# Nanobody substitutions against a CggR N-terminal domain protein

The target was the CggR N-terminal DNA binding domain-containing protein from Euryarchaeota.

Target sequence: MIEKVRSEIELMQRHIEVLRTVVAHQPIGIMKLSELLDLPFHRIRYSLRVLEQMGYIRASSSGAVATEQAQDLLANLNTELEAMEKLLESMKQE

Starting nanobody, numbered sequentially along the chain: EVQLVESGGGLVQAGGSLRLSCVASGIISSDIVMAWYRQPPGNERDWVATIFGDNINYADSVKGRFTVSRDNAKNTLYLQMNSLEPEDTATYYCWDLQSSIWGQGTLVTVSS

Backbone model:
């Protein structure tokens, strides 16, 4: 249970890092993403596929491009993360 | 810490123009992702435009009418709004991606 949740949060962290990099550098390809993030190609490729399936990026002839949905996600991200932090905090034993 | 202050909002007739300013009171550079968002009355905040260095991207609803520019010497981000429509009525916010800092907003009202 806890290990699976930790793994999902680590994946989400990587997906968010990839998305922020696409927003800044778009259009951007997998080679440049791998260089900027210091991540192997297979992890970048997986994150790009997930982000595309969720509608946060789209492919173009010049590389990945962020959608308007991605811009809205990033603008609201800290509010959502703060809500998650409160849930985790409530699980701690004093 | 970066503080962001928007200005230049006001009442304008449809078809008119306004230029909004966002002045940053901290260290700001072309290596920071900055954006404009707007919140129509009673609605959620919508993305307008994002700038990183010379890379500028616009929402489809404003392409060709709005232009983002930056004056690094003044730590100021601009939004030039032309051919304004009543649907552009909103509070306009400047935003910094790295710090997730918002400005206080500046109200733009476009009358028909």
């Amino acid at each position: 249970m806890i290990e699976k949740v930790r793994s999902e949060i680590e994946l989400m962290q990587r997906h968010i890092e990839v998305l922020r990099t696409v927003v800044a550098h778009q259009p951007i390809g997998i080679m440049k993403l791998s260089e900027l993030l210091d991540l192997p190609f297979h992890r970048i490729r997986y994150s790009l596929r997930v982000l595309e399936q969720m509608g946060y990026i789209r492919a173009s002839s010049s590389g990945a491009v962020a959608t308007e949905q991605a811009q809205d996600l990033l603008a609201n991200l800290n509010t959502e993360l703060e809500a998650m932090e409160k849930l985790l905090e409530s699980m701690k034993q004093e | 810490e970066v503080q962001l202050v928007e200005s230049g909002g006001g009442l304008v007739q449809a078809g008119g123009s306004l230029r909004l300013s966002c002045v940053a009171s901290g260290i700001i550079s072309s290596d920071i992702v900055m954006a404009w968002y707007r919140q129509p009355p009673g609605n959620e905040r919508d993305w307008v435009a994002t700038i990183f260095g010379d890379n500028i991207n616009y929402a489809d609803s404003v392409k060709g009418r709005f232009t983002v520019s930056r004056d690094n010497a003044k730590n100021t981000l601009y939004l030039q709004m032309n051919s304004l429509e009543p649907e552009d009525t909103a509070t306009y916010y400047c935003w910094d991606l790295q710090s997730s800092i918002w400005g206080q907003g500046t109200l733009v009202t476009v009358s028909s």

Every structure and outcome here came from prediction, and none was measured.

## Aspartate in place of Ser30, lysine in place of Asp31, asparagine in place of Ile32

None of these binder residues, all in CDR1, touched the target steadily. The variant ranked better and became the running best. The new side chains made no steady contact either, and the binder's Trp47 lost its backbone hydrogen bond to the target's Asp72, so the contacts did not explain the gain.

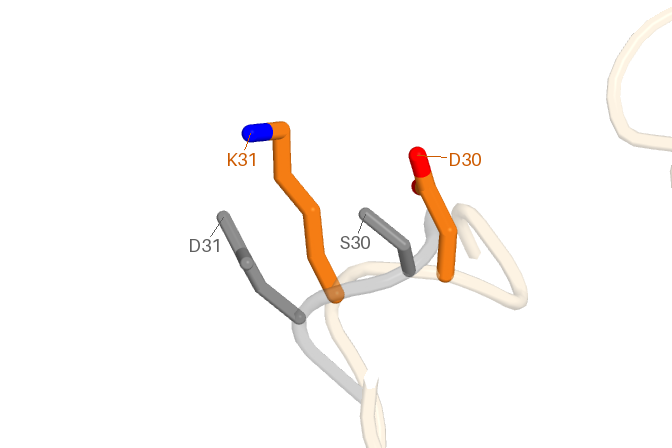
Aspartate in place of Ser30 and lysine in place of Asp31, with old side chains gray and new ones orange; target residues, blue in these close-ups, are too distant to appear here. These views use one predicted model apiece and draw its polar contacts as dashes; the text follows the consensus of the predictions, so the two can differ.

## Asparagine in place of Thr50, arginine in place of Asn57, threonine in place of Ser100

In CDR2, Thr50 hydrogen-bonded to the target's Gln71 and Asn57 lay against its Gln26. In CDR3, Ser100 touched and hydrogen-bonded to its Asn78. This combination came out far behind the running best, with no reliable placement on the target. No single substitution could be blamed.

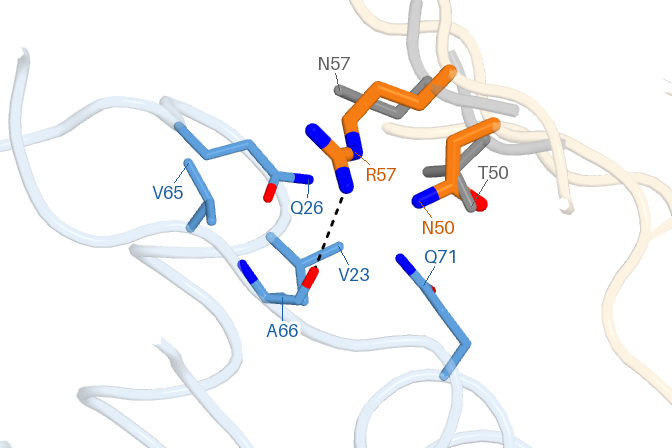
Arginine in place of Asn57 and asparagine in place of Thr50, near the target's Gln26 and Gln71.

## Methionine in place of Leu97

Leu97, in CDR3, rested against the target's Arg20 and Leu74. The variant ranked far better and was carried forward as the running best, CDR1 changes included. Met97 touched only Arg20, so the gain did not come from reaching more residues. Its flexible, unbranched side chain may have fitted the hydrocarbon stretch of the arginine more comfortably than leucine did.

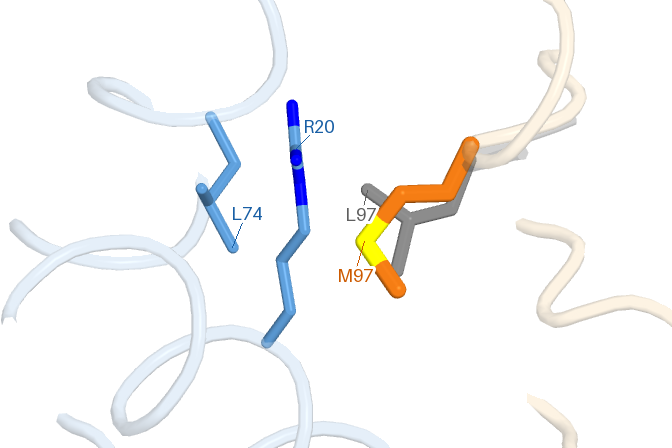
Methionine in place of Leu97, with the target's Arg20 and Leu74.

## Serine in place of Thr50, isoleucine in place of Asn55, aspartate in place of Ser100

Thr50 and Ser100 hydrogen-bonded to the target's Gln71 and Asn78, and Asn55, in CDR2, to the backbone of its Ala24 and Gln26. The prediction put this variant far behind and could not position it with confidence. Isoleucine's side chain cannot form hydrogen bonds, a plausible cost, though its effect was not isolated.

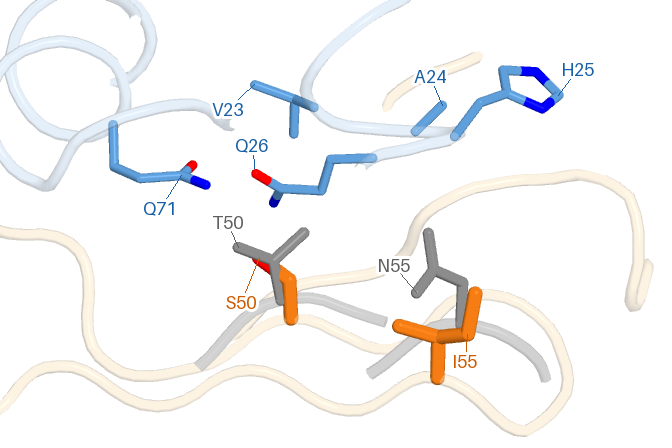
Isoleucine in place of Asn55 and serine in place of Thr50, near the target's Ala24, Gln26 and Gln71.

## Threonine in place of Asn57, methionine in place of Trp95, aspartate in place of Met97

Asn57 touched the target's Gln26, while in CDR3 Trp95 covered its Leu74 and Ala75 and Met97 met its Arg20. The result ranked far worse, and no dependable complex emerged. Aspartate might have paired with the arginine, but the variant also gave up much of CDR3's nonpolar surface, which may have mattered more.

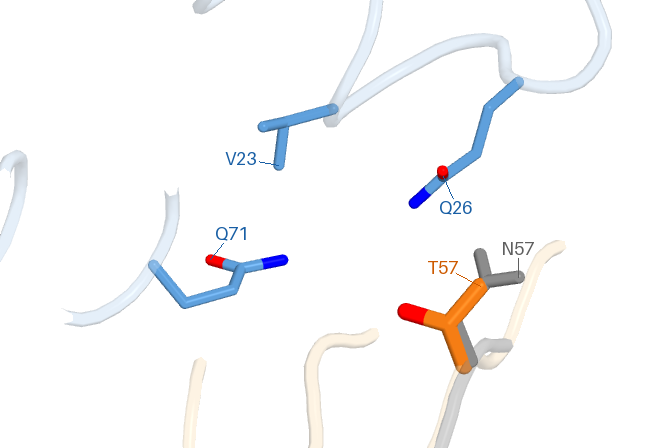
Threonine in place of Asn57, with the target's Val23, Gln26 and Gln71.

## Methionine in place of Phe52

The ring of Phe52, in CDR2, lay against the target's Ala24 and His25. Methionine came out behind, and the running best stood. It reached the same residues, which suggested that shape mattered: a flat, rigid ring may cover this helix end better than a flexible chain.

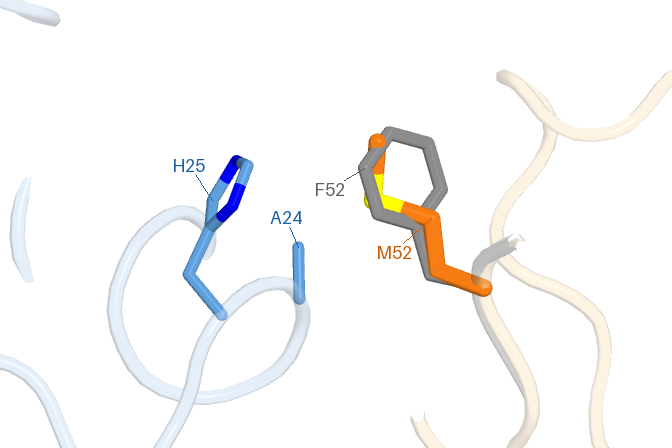
Methionine in place of Phe52, beside the target's Ala24 and His25.

## Lysine in place of Met97

Met97 lay along the target's Arg20. With lysine, the design ranked far worse. The binder adopted a different pose, in which Lys97 touched the target's Met54 and hydrogen-bonded to its Tyr56. Lysine is also long and flexible, so its positive charge, unwelcome beside an arginine, was the likely problem.

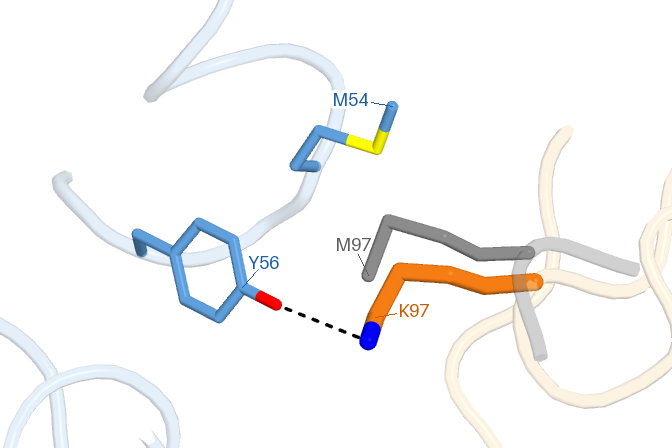
Lysine in place of Met97, with the old binder laid onto the new pose near the target's Met54 and Tyr56.

## Serine in place of Thr50, asparagine in place of Phe52, glycine in place of Ala59

Thr50 hydrogen-bonded to the target's Gln71, Phe52 covered its Ala24 and His25, and Ala59, in CDR2, grazed its Glu68. The variant fell far behind in the prediction. Ser50 only brushed Gln71, and Gly59 still grazed Glu68. Asn52 hydrogen-bonded to the Ala24 backbone, but the binder's Asn55 lost its own bond there, and Ser100 sat less snugly against the target's Asn78. Smaller side chains probably loosened the fit overall.

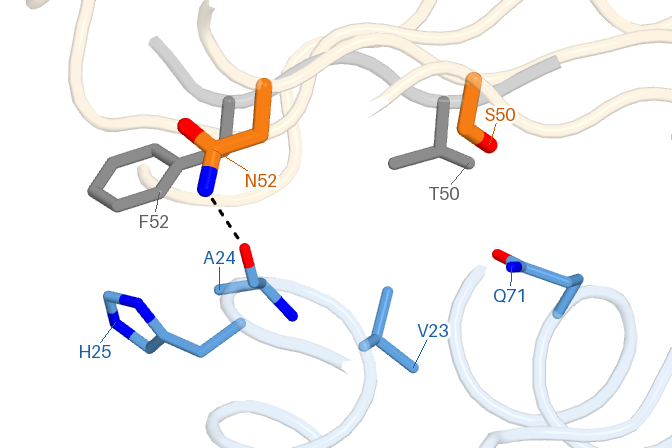
Asparagine in place of Phe52 and serine in place of Thr50, near the target's Ala24, His25 and Gln71.

## Threonine in place of Asn55, isoleucine in place of Trp95, tryptophan in place of Met97

Asn55 bonded to the target's backbone at Ala24 and Gln26, Trp95 covered its Leu74 and Ala75, and Met97 touched its Arg20. Together the substitutions ranked far worse, leaving the binding position uncertain. Shifting the large ring along CDR3 may have left a gap at one site and crowded the other, though the CDR2 change could also have contributed.

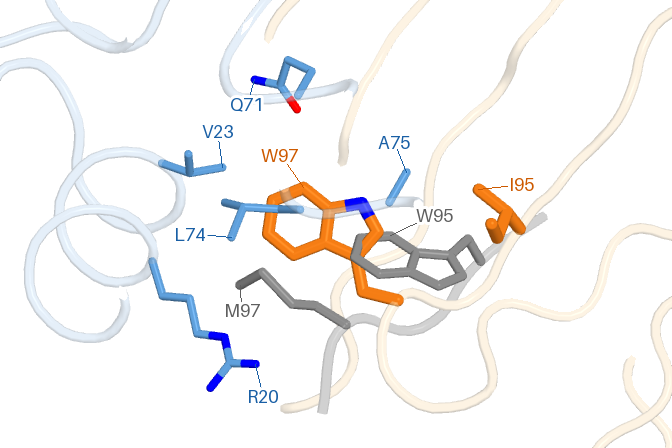
Tryptophan in place of Met97 and isoleucine in place of Trp95, near the target's Arg20, Leu74 and Ala75.

## Proline in place of Thr50, asparagine in place of Phe52, aspartate in place of Ala59

Thr50 bonded to the target's Gln71, Phe52 rested on its Ala24 and His25, and Ala59 skimmed its Glu68. This variant finished far behind, without a trustworthy docking. Possible causes included proline distorting the strand, the missing ring, and aspartate repelling Glu68.

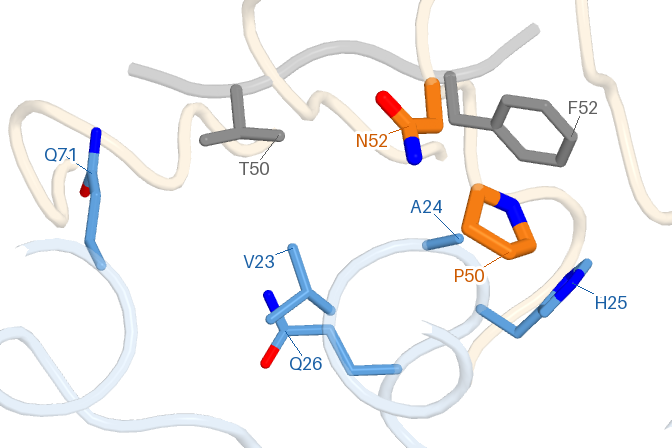
Asparagine in place of Phe52 and proline in place of Thr50, near the target's Ala24, His25 and Gln71.

## Tryptophan in place of Asn55, valine in place of Ala59, aspartate in place of Ser100

Asn55 hydrogen-bonded to the target's backbone at Ala24 and Gln26, Ser100 bonded to its Asn78, and Ala59 lightly touched its Glu68. The design ranked far worse and found no convincing placement. Tryptophan may have been too bulky for asparagine's site, but the other substitutions could not be ruled out.

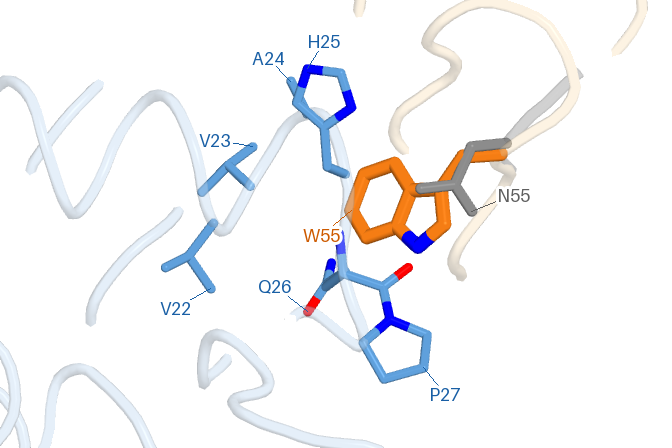
Tryptophan in place of Asn55, laid onto the earlier design's pose beside the target's Val22 through Pro27.

## Tyrosine in place of Phe52, tyrosine in place of Asn57, threonine in place of Ala59

These residues met the target at Ala24 and His25, at Gln26, and faintly at Glu68, respectively. The variant came out far behind. Tyr52 kept the ring's contacts, Tyr57 added a hydrogen bond to the Gln26 backbone, and Thr59 added one to Glu68. However, the binder's Asn55 lost its bond to Gln26, its Asp60 lost a backbone bond to Glu68, and its Tyr37 no longer nestled against the target's Gln71. The new bonds seemed to displace existing ones.

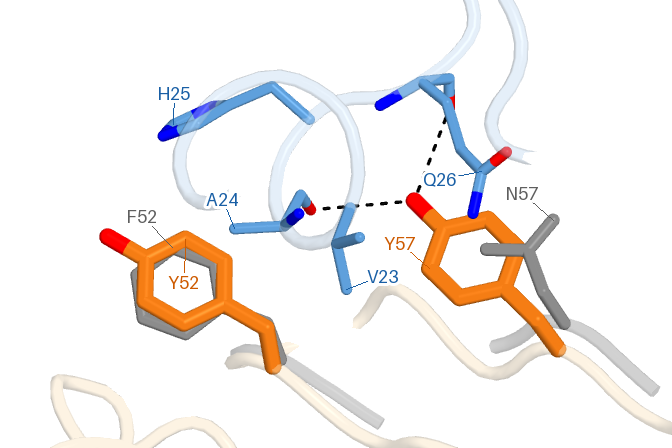
Tyrosine in place of both Asn57 and Phe52, beside the target's Val23 through Gln26.

## Serine in place of Phe52

Phe52 spanned the target's Ala24 and His25. Serine ranked worse than the running best. It touched Ala24 and hydrogen-bonded to its backbone, but did not reach His25, and the binder's Asn55 lost its bond to Ala24. As with asparagine here, a small polar residue apparently competed with Asn55 while covering less surface.

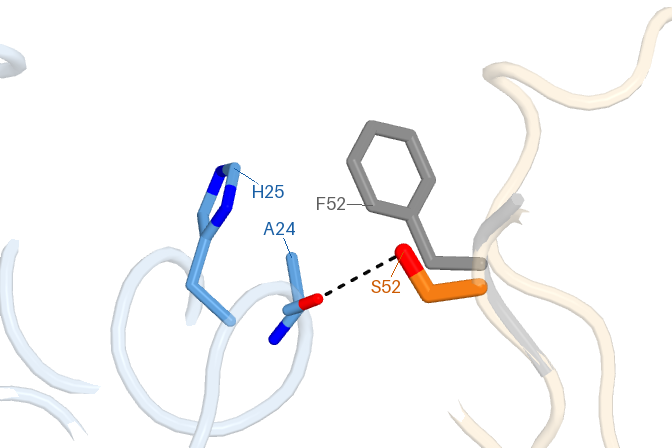
Serine in place of Phe52, with the target's Ala24 and His25.

## Threonine in place of Ser99

Ser99, in CDR3, had no lasting contact with the target. The ranking was essentially unchanged, and serine stayed. Thr99 only brushed the target's Asn78, probably too lightly to matter.

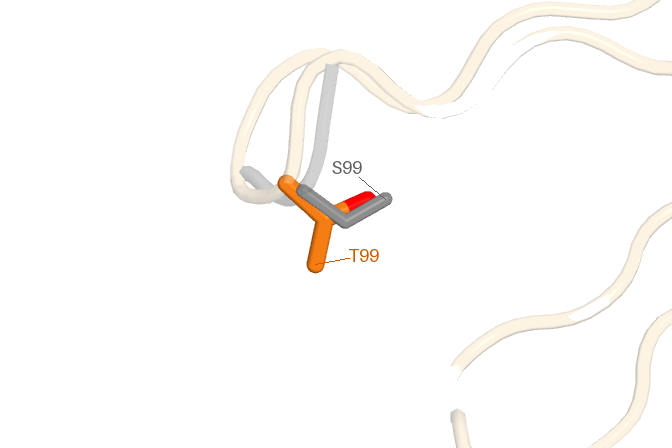
Threonine in place of Ser99, with no target residue close enough to draw.

## Glycine in place of Asn57

Asn57 leaned on the target's Gln26. The glycine variant came out behind in the prediction. With no side chain, it made no steady contact, suggesting that this modest touch was useful, although added backbone flexibility could also have hurt.

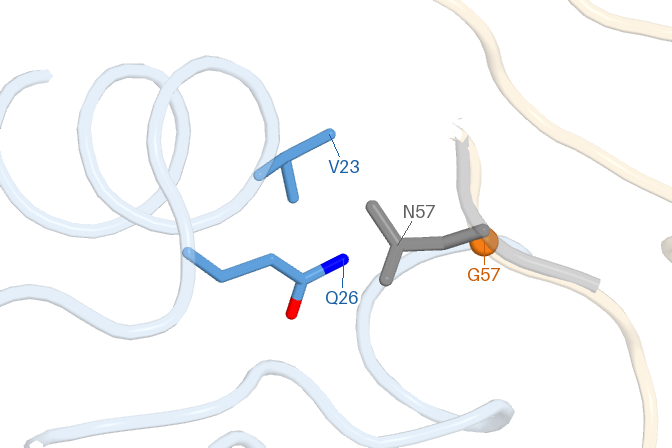
Glycine in place of Asn57, near the target's Val23 and Gln26.

## Alanine in place of Ser100

Ser100 sat against the target's Asn78 and hydrogen-bonded to it. Alanine ranked about level and was not adopted. It kept the contact without the hydrogen bond, so a small side chain appeared to be enough.

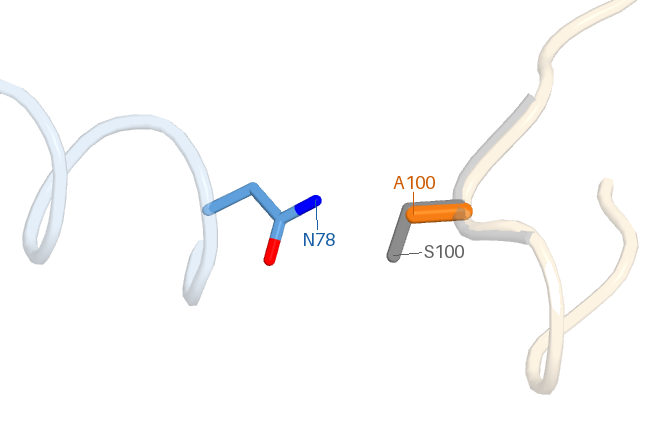
Alanine in place of Ser100, beside the target's Asn78.

## Tyrosine in place of Phe52

Phe52 lay across the target's Ala24 and His25. Tyrosine alone came out about even, and phenylalanine was retained. It touched the same residues, supporting the inference that the ring was what counted. The earlier setback involving Tyr52 therefore probably arose from Tyr57, Thr59 or the combination.

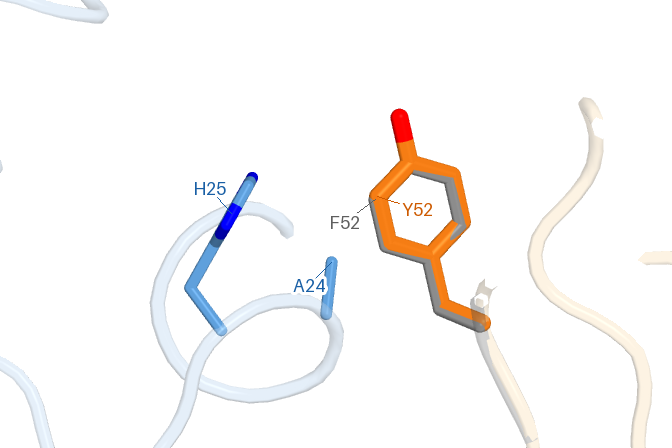
Tyrosine in place of Phe52, beside the target's Ala24 and His25.

## The final design

The best design carried Asp30, Lys31, Asn32 and Met97. It ranked far better than the start, and its predicted interface, which again included the bond from the binder's Trp47 to the target's Asp72, was moderately confident.

Final sequence: EVQLVESGGGLVQAGGSLRLSCVASGIISDKNVMAWYRQPPGNERDWVATIFGDNINYADSVKGRFTVSRDNAKNTLYLQMNSLEPEDTATYYCWDMQSSIWGQGTLVTVSS

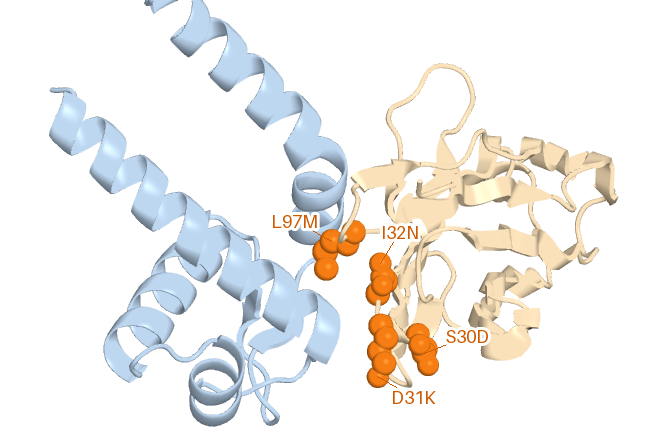
The whole final complex, with the target pale blue, the binder pale orange and the side chains that differ from the start as orange spheres.

## What this target wants from a binder

The predictions favored methionine at binder position 97 against the target's Arg20, an aromatic ring at 52 over its Ala24 and His25, and asparagine over glycine at 57 beside its Gln26. At 100, serine or alanine sufficed against the target's Asn78.

They also favored keeping the binder's Thr50, bonded to the target's Gln71; Asn55, bonded to its backbone at Ala24 and Gln26; and Trp95, covering its Leu74 and Ala75. These were changed only in combinations, so their individual importance remained uncertain. The binder's framework residues Tyr37, Trp47, Asp60 and Trp102, never varied, lined the target helix from Glu68 to Ala75.

The predictions argued against positive charge facing Arg20, losing the ring at 52, and adding hydrogen bonds at the expense of existing ones. Every variant that changed several contacting residues at once ranked far worse, so the evidence favored altering this interface one residue at a time.